# Reshaping a minibinder against a bacterial DUF5615 protein

A lone phenylalanine stood out at the binding site of the target, a bacterial DUF5615 domain-containing protein. It lay on a strand, with a partly hydrophobic loop and several arginines making up much of the surrounding site.

Target sequence: MRIKLDENLGARGAVILRAGGCDVATVVEEDVCSASDEALIAVCRAEGRTLVSLDKDFTSILRFPPARYTGIVVLRLREPVRLEAIENALHRFLAASTATNLAGKLWIIDAHRIREFEGPESQ

Starting binder, 78 residues: QRLSPAEALEQLLLYADNWREWDRRRGRGPERRERWRRRREEAFERRIRRGRREFTMDDALDILDEVDDELEAELAAQ

Predicted complex (target, then binder):
Amino acid sequence: MRIKLDENLGARGAVILRAGGCDVATVVEEDVCSASDEALIAVCRAEGRTLVSLDKDFTSILRFPPARYTGIVVLRLREPVRLEAIENALHRFLAASTATNLAGKLWIIDAHRIREFEGPESQ
Amino acid sequence: QRLSPAEALEQLLLYADNWREWDRRRGRGPERRERWRRRREEAFERRIRRGRREFTMDDALDILDEVDDELEAELAAQ
Repeated sequence: MRIKLDENLGARGAVILRAGGCDVATVVEEDVCSASDEALIAVCRAEGRTLVSLDKDFTSILRFPPARYTGIVVLRLREPVRLEAIENALHRFLAASTATNLAGKLWIIDAHRIREFEGPESQ
Repeated sequence: QRLSPAEALEQLLLYADNWREWDRRRGRGPERRERWRRRREEAFERRIRRGRREFTMDDALDILDEVDDELEAELAAQ
């Protein structure tokens, strides 16, 4: 799976995902750290990469209709965010995504569940 | 990022309307989706009655979690 990893998940997130067989591009490596949320997700779409992020603004179906993008994954972790929680969420993402195409989908991953959204289907 | 009450409610309803019906882990039907939609509206209305007039995406997600946790607890009690 081809992934764009948001800066907040850091180098450890990249290591975990690459060990799981993902092709990971990070925001830092591509020098897009200061980009707006709209600019970042547009880059993900242009590159055909699923976005993986801690930023809850990407869960907004109003701003980011999942049908328009190449996959949106938000790790919703309780503050204070601990490295173990990040690692656990990424391992759960890897286990759940092996048989799934994320294009047009939004996943919200927390400690207890993965929620999947599509659409709006009218556009 | 702040949401008006109308925006927060619209976001909650979009979650209800765009949630995959066939969650492979739990199986779902139209009746269950409507029950969960009503519970989200009720949780939102409780916050309005207590005086909330501004929301964030985190607040909208907290409402989603509250309802899911309540319904899961109800199912576990059966």

All structures and binding outcomes described here were computed, not measured.

The binder's first helix lay against target T59 to L62, and its short strand ran beside the phenylalanine, target F117. Its acidic third helix faced target K56, R76, R113 and R115. Each variant was made from the best design so far, called the parent sequence, and was carried forward only if predicted to improve on it. Replacement positions always refer to the binder.

## 1. Positions 10 and 21

The first variant combined E to L at position 10, in the first helix, with E to D at position 21, in the strand. E10 had rested against target L62, while E21 had no stable partner. The double mutant was predicted to bind more avidly and became the parent sequence.

L10 kept the contact, D21 grazed target I114, and binder W22 now met target W107. Leucine plausibly suited a hydrophobic neighbour better than glutamate did, though neither replacement was tested alone.

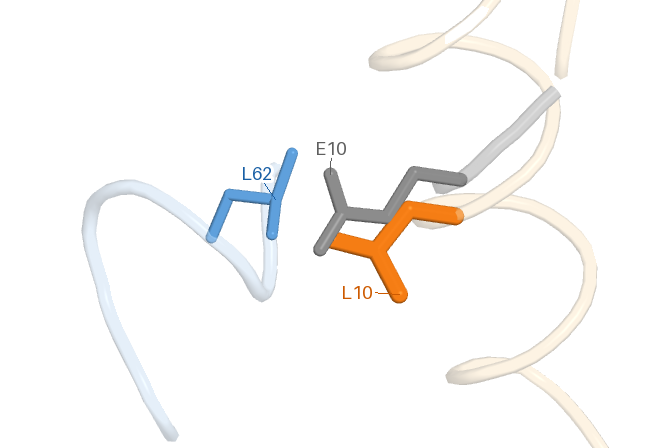
E to L at position 10 beside target L62, with the old side chain gray, the new one orange and target residues blue. Throughout, dashed lines are the polar contacts of just the one model drawn; the text follows the consensus of the predictions, so the two can differ.

## 2. Positions 15 and 61

Y to F at position 15 accompanied L to N at position 61. In the first helix, Y15 had hydrogen-bonded to target T59 and touched target I61, I108 and F117; in the third, L61 had leaned on target R76. With these replacements, predicted binding appeared diminished.

F15 kept the hydrophobic contacts but lost the hydrogen bonds, while N61 still met target R76. The missing hydroxyl was the likelier cause.

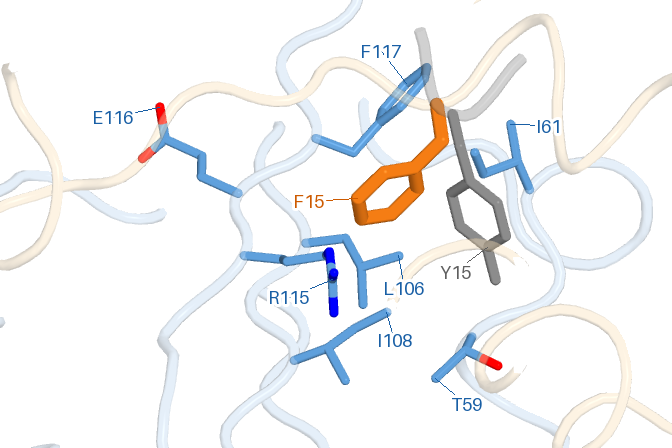
Y to F at position 15 among target T59, I61, I108 and F117.

## 3. Positions 11, 18 and 19

This variant made Q to E at position 11, N to Y at position 18 and W to S at position 19. Q11 had hydrogen-bonded to the backbone of target T59, I61 and L62. N18, ending the first helix, had touched target E118, and W19 target R115 and F117. Computed affinity went up, and all three were kept.

E11 hydrogen-bonded to target S60 and the loop backbone, whose amides can suit a carboxylate. Y18 bonded backbone to backbone with target E118 and covered target G119 and P120, while S19 still touched target F117. The credit could not be divided.

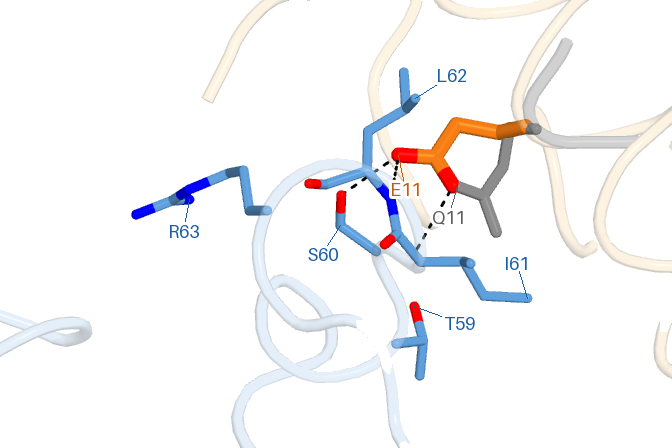
Q to E at position 11 beside target S60, I61 and L62.

## 4. Positions 61, 64 and 65

The third helix received L to D at position 61, L to R at position 64 and D to Q at position 65. L61 had touched target T59 and R76, L64 had touched target R115, and D65 had formed salt bridges with both arginines. The mutant was expected to bind far less avidly than the parent sequence.

It could not be placed reliably on the target, so its contacts were unknown. Removing an acid and adding a base near target R115 may have spoiled the charge match.

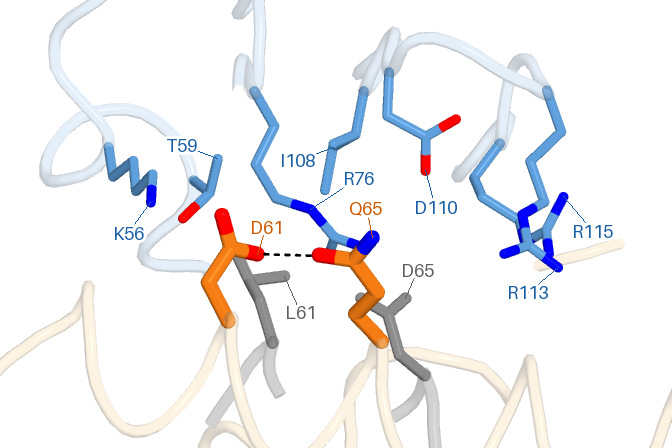
L to D at position 61 and D to Q at position 65, with target T59, R76 and R115.

## 5. Position 68

The only replacement was D to N at position 68, a third-helix aspartate salt-bridged to target R113 and R115. In its presence, modelled binding appeared diminished.

N68 only brushed those arginines. Since asparagine is nearly the same size as aspartate, the charge was probably what mattered.

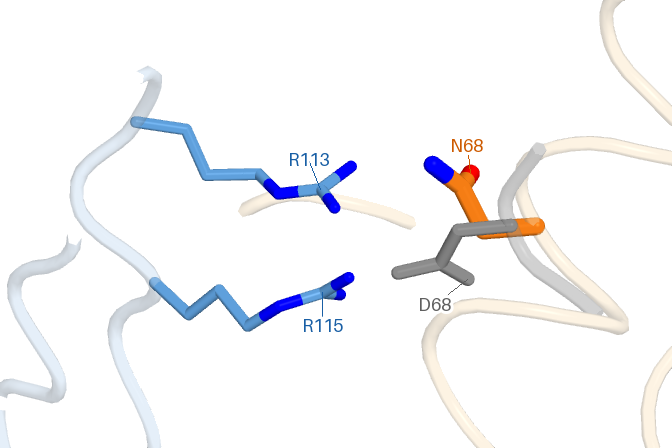
D to N at position 68 beside target R113 and R115.

## 6. Positions 1, 21 and 61

Q to D at position 1 came with D to N at position 21 and L to E at position 61. Terminal Q1 had hydrogen-bonded to target R63, D21 had grazed target E116, and L61 had touched target T59 and R76. Predicted affinity went down.

D1 switched to a backbone hydrogen bond with target D57, and N21 changed little. E61 gained a hydrogen bond to target T59 and a salt bridge with target R76. These attractive contacts did not explain the decline.

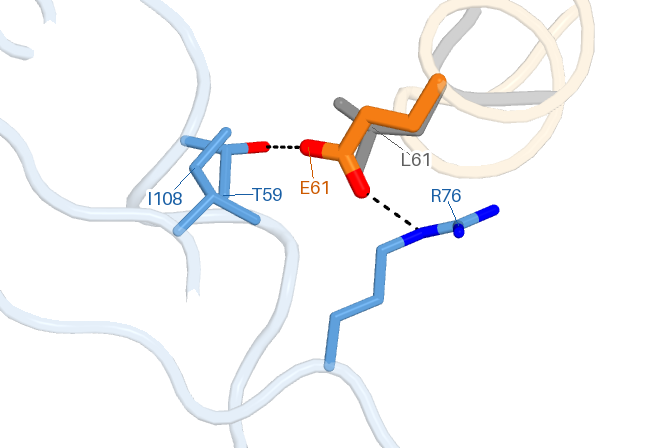
L to E at position 61 near target T59, R76 and I108.

## 7. Positions 1, 11 and 64

Next came Q to N at position 1, E to K at position 11 and L to I at position 64. The old residues had engaged target R63, S60 to L62, and R115, respectively. This mutant was predicted to bind far less avidly.

The binder shifted. I64 kept its partner, but N1 and K11 had no lasting contacts, and binder L10 and L14 left the target loop. Lysine cannot accept hydrogen bonds as glutamate does, making it the main suspect.

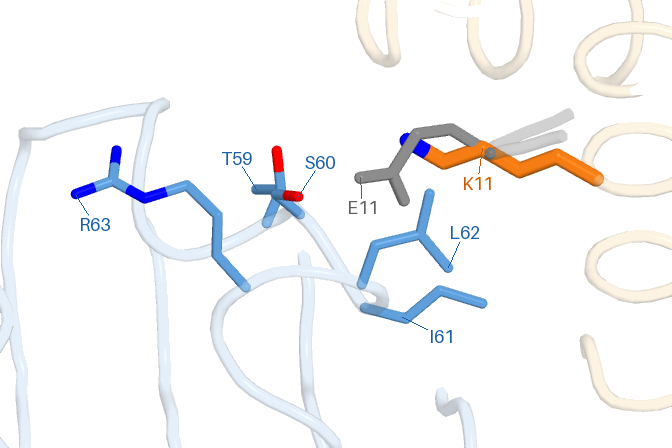
E to K at position 11 beside target S60, I61 and L62.

## 8. Positions 18 and 58

Y to G at position 18 was paired with D to Y at position 58. Y18 had covered target E118 to P120, and D58, in the third helix, had salt-bridged target K56 and R76. With both replacements, computed binding appeared greatly diminished.

G18 retained only its backbone hydrogen bond, and Y58 merely rested on target K56. Losing the ring, the charge or both could have been responsible.

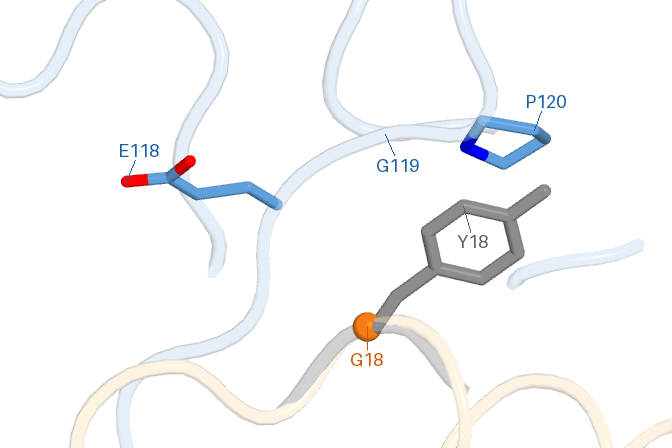
Y to G at position 18 beside target E118, G119 and P120.

## 9. Positions 40 and 61

R to Y at position 40 joined L to N at position 61. R40, in the second helix, had no regular target contact, whereas L61 had touched target T59 and R76. Predicted affinity went up, giving a new parent sequence.

Y40 stayed off the interface. N61 hydrogen-bonded to target T59 while still touching target R76, and binder M57 reached target D57. A small neutral amide may have suited this polar spot, which would further implicate F15 in variant 2, although Y40 could also have contributed.

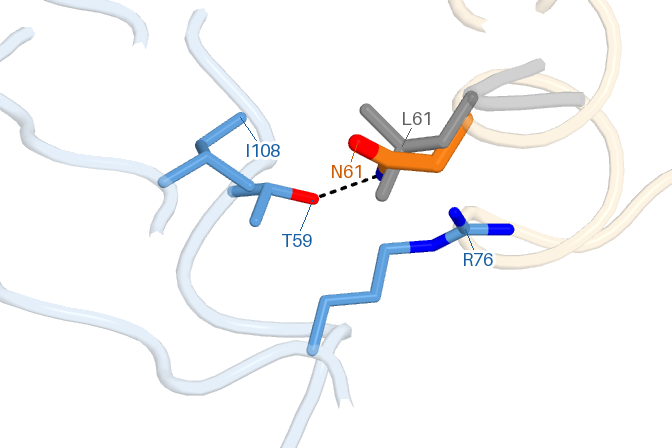
L to N at position 61 near target T59, R76 and I108.

## 10. Positions 19, 20 and 21

The strand took S to Y at position 19, R to Y at position 20 and D to Y at position 21. S19 had touched target F117, while R20 and D21 had hydrogen-bonded to the backbone of target E116. The mutant was expected to bind less avidly.

Y19 spread over target R115 to F117, but Y20 and Y21 made only glancing contacts. The added surface apparently did not make up for the lost strand pairing.

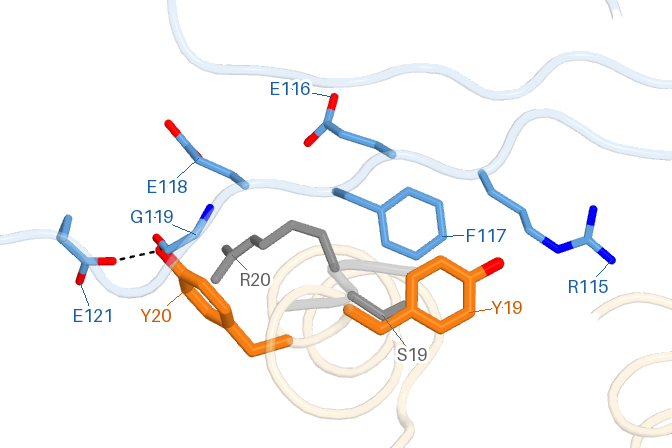
S to Y at position 19 and R to Y at position 20, along target R115 to E118.

## 11. Positions 11 and 20

E to L at position 11 was combined with R to D at position 20. E11 had hydrogen-bonded to the target loop, and R20 had paired with target E116. In their presence, predicted binding appeared sharply diminished.

The binder moved, with S19 taking over the backbone pairing to target E116. L11 touched only target L62, and D20 skimmed target R113 and I114. Lost loop hydrogen bonds and repulsion between D20 and target E116 were both plausible causes.

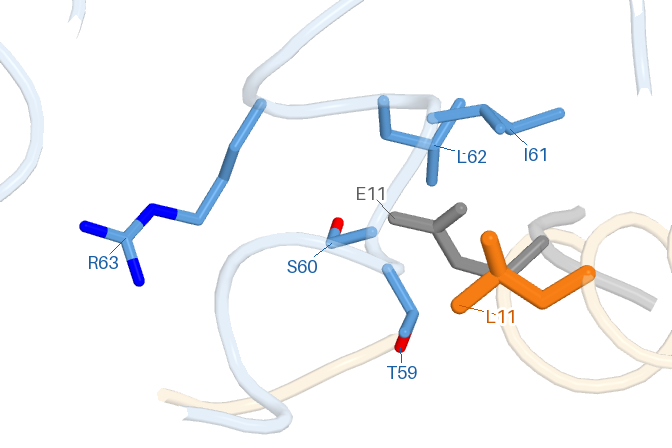
E to L at position 11 beside target S60, I61 and L62.

## 12. Positions 18 and 19

This variant carried Y to L at position 18 and S to M at position 19, where the old residues had met target E118 to P120 and F117, respectively. Computed affinity held about steady, and the parent sequence stayed.

L18 preserved the backbone bond and touched target I61, G119 and P120, while M19 met target F117. An aromatic ring therefore seemed dispensable at position 18.

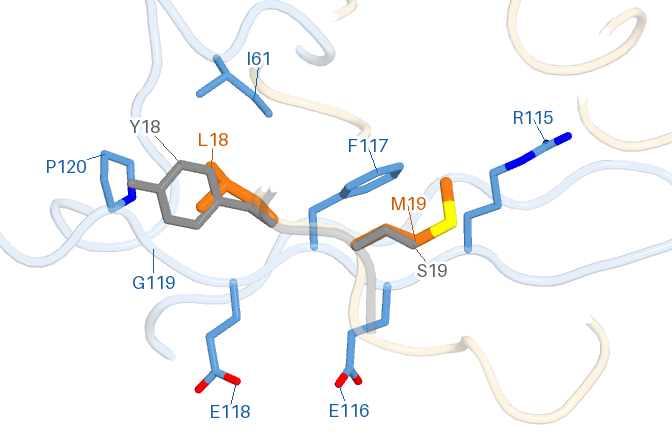
Y to L at position 18 and S to M at position 19, near target I61 and F117 to P120.

## 13. Position 60

A to V at position 60 altered a third-helix residue with no persistent target contact. The mutant was predicted to bind more avidly and became the parent sequence.

V60 also stayed off the target, but binder D23 gained a salt bridge with target R92. The benefit was presumably indirect, perhaps through packing within the binder.

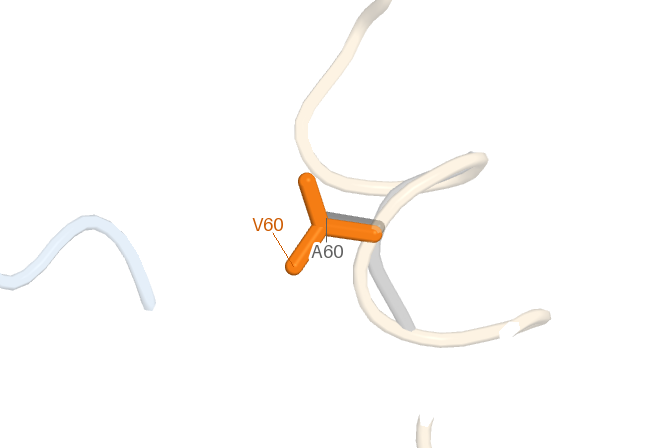
A to V at position 60, with no target residue close enough to draw.

## 14. Positions 18 and 23

Y to H at position 18 came with D to L at position 23, in the loop after the strand. Y18 had contacted target F117 to P120, and D23 had engaged target R92 and I114. With this pair, modelled binding appeared diminished.

H18 kept the backbone bond and still touched target G119 and P120, whereas L23 found no partner. Losing the aspartate's polar contacts was a likely, though not isolated, cause.

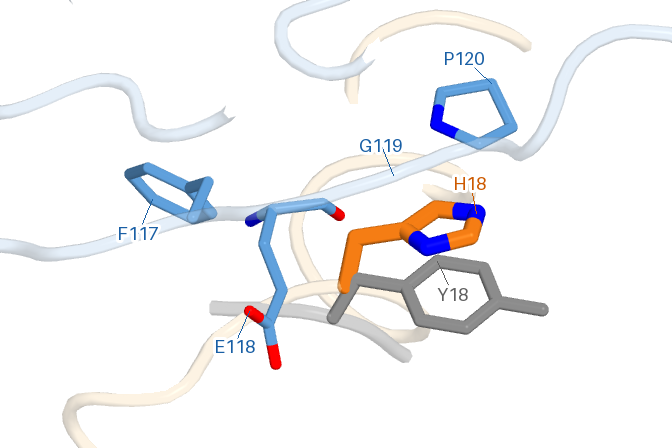
Y to H at position 18 beside target F117 to P120.

## 15. Positions 18, 24 and 58

The replacements were Y to N at position 18, R to F at position 24 and D to E at position 58. Y18 had covered target F117, G119 and P120, loop residue R24 had sat near the like-charged target R113, and D58 had held target K56 and R76. Predicted affinity went down.

N18 contacted only target E118, F24 made no stable contact, and E58 scarcely reached its partners. Both the smaller residue at 18 and the longer acid at 58 may have fitted poorly.

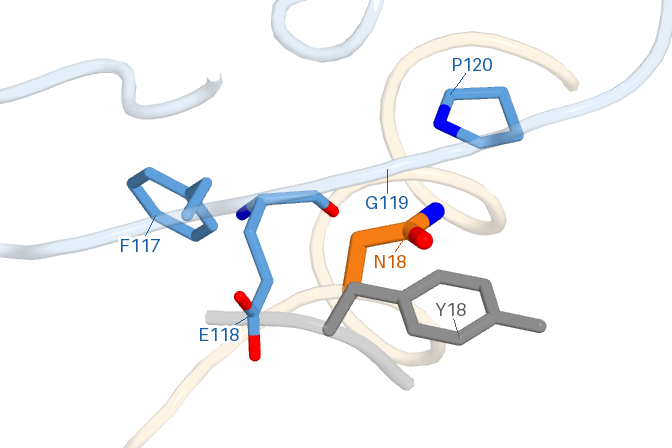
Y to N at position 18 beside target F117 to P120.

## 16. Positions 18 and 64

Y to F at position 18 accompanied L to R at position 64. Y18 had lain along target F117 to P120, and L64 against target R115. The mutant was expected to bind far less avidly.

F18 reproduced the tyrosine's contacts, but R64 left target R115, and binder Y15 lost its hold on target T59 and I108. As in variant 4, a positive charge facing target arginines was a likely culprit.

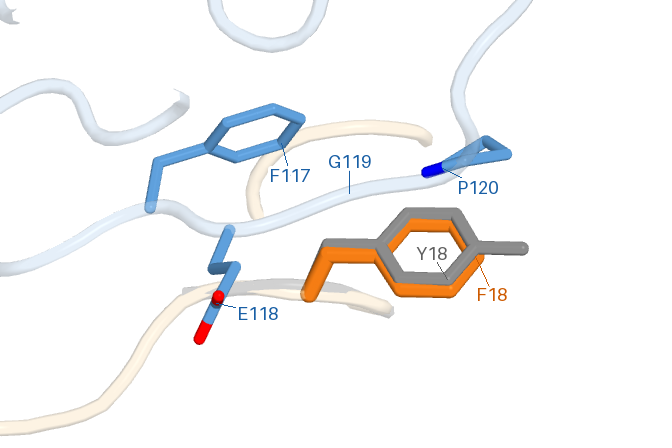
Y to F at position 18 beside target F117 to P120.

## 17. Positions 7 and 10

E to D at position 7 and L to K at position 10 changed first-helix residues that had both touched target L62. In their presence, predicted binding appeared essentially unaffected, and neither was kept.

Both new residues still met target L62. Lysine's long carbon chain may have stood in for leucine, suggesting that position 10 did not strictly require a hydrophobic residue.

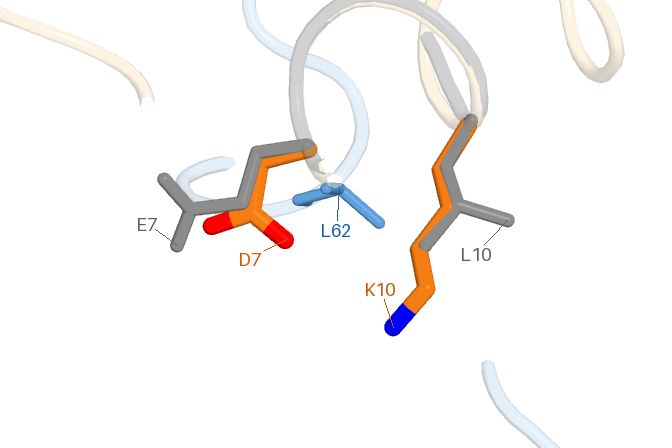
E to D at position 7 and L to K at position 10 beside target L62.

## 18. Positions 58 and 72

The third helix took D to F at position 58 and E to K at position 72. D58 had touched target K56 and salt-bridged target R76, while E72 had paired with target R113. Computed affinity went down.

F58 retained only target K56, and K72 put a positive charge beside target R113. Either lost salt bridge could have contributed.

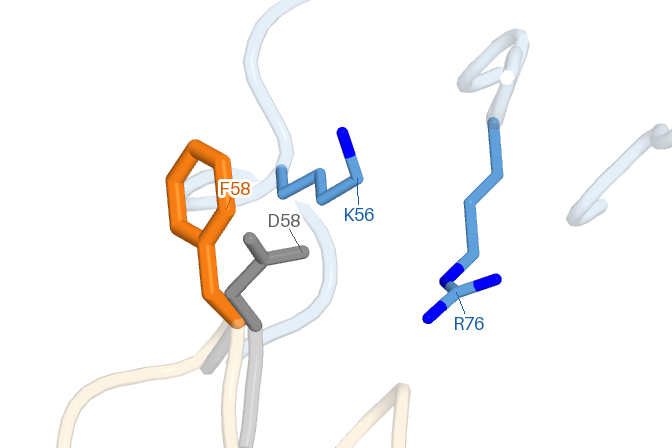
D to F at position 58 near target K56 and R76.

## What this target wants from a binder

Variant 13 was the best design, predicted to bind far better than the start. It carried the new residues L10, E11, Y18, S19, D21, Y40, V60 and N61.

Final sequence: QRLSPAEALLELLLYADYSRDWDRRRGRGPERRERWRRRYEEAFERRIRRGRREFTMDDVNDILDEVDDELEAELAAQ

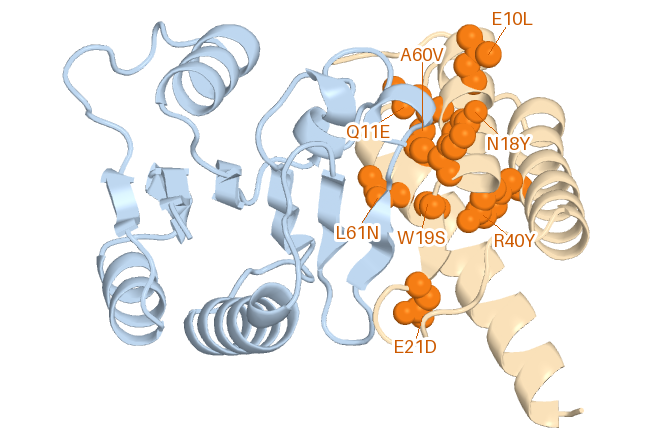
The final complex, with the target pale blue, the binder pale orange and side chains that differ from the start as orange spheres.

In the first helix, the predictions favored a hydrogen-bond acceptor, E11, against the target's S60 to L62 loop, and Y15, with its ring by target I61 and F117 and its hydroxyl available to target T59. Position 18 suited a bulky residue, tyrosine or leucine, over target G119 and P120. Beyond that helix, they favored backbone pairing of R20 with target E116, W22 against target W107, and an acid at position 23 near target R92.

In the third helix, the predictions favored acids at positions 58, 65, 68 and 72 facing target R76, R113 and R115, together with V60, N61 and L64. They disfavored variants with lysine or leucine at 11, glycine at 18, aromatic residues at 58, positive charge at 64 or 72, or disrupted strand pairing. Only positions 60 and 68 were changed alone, so the other preferences remained inferences from contacts and combined replacements.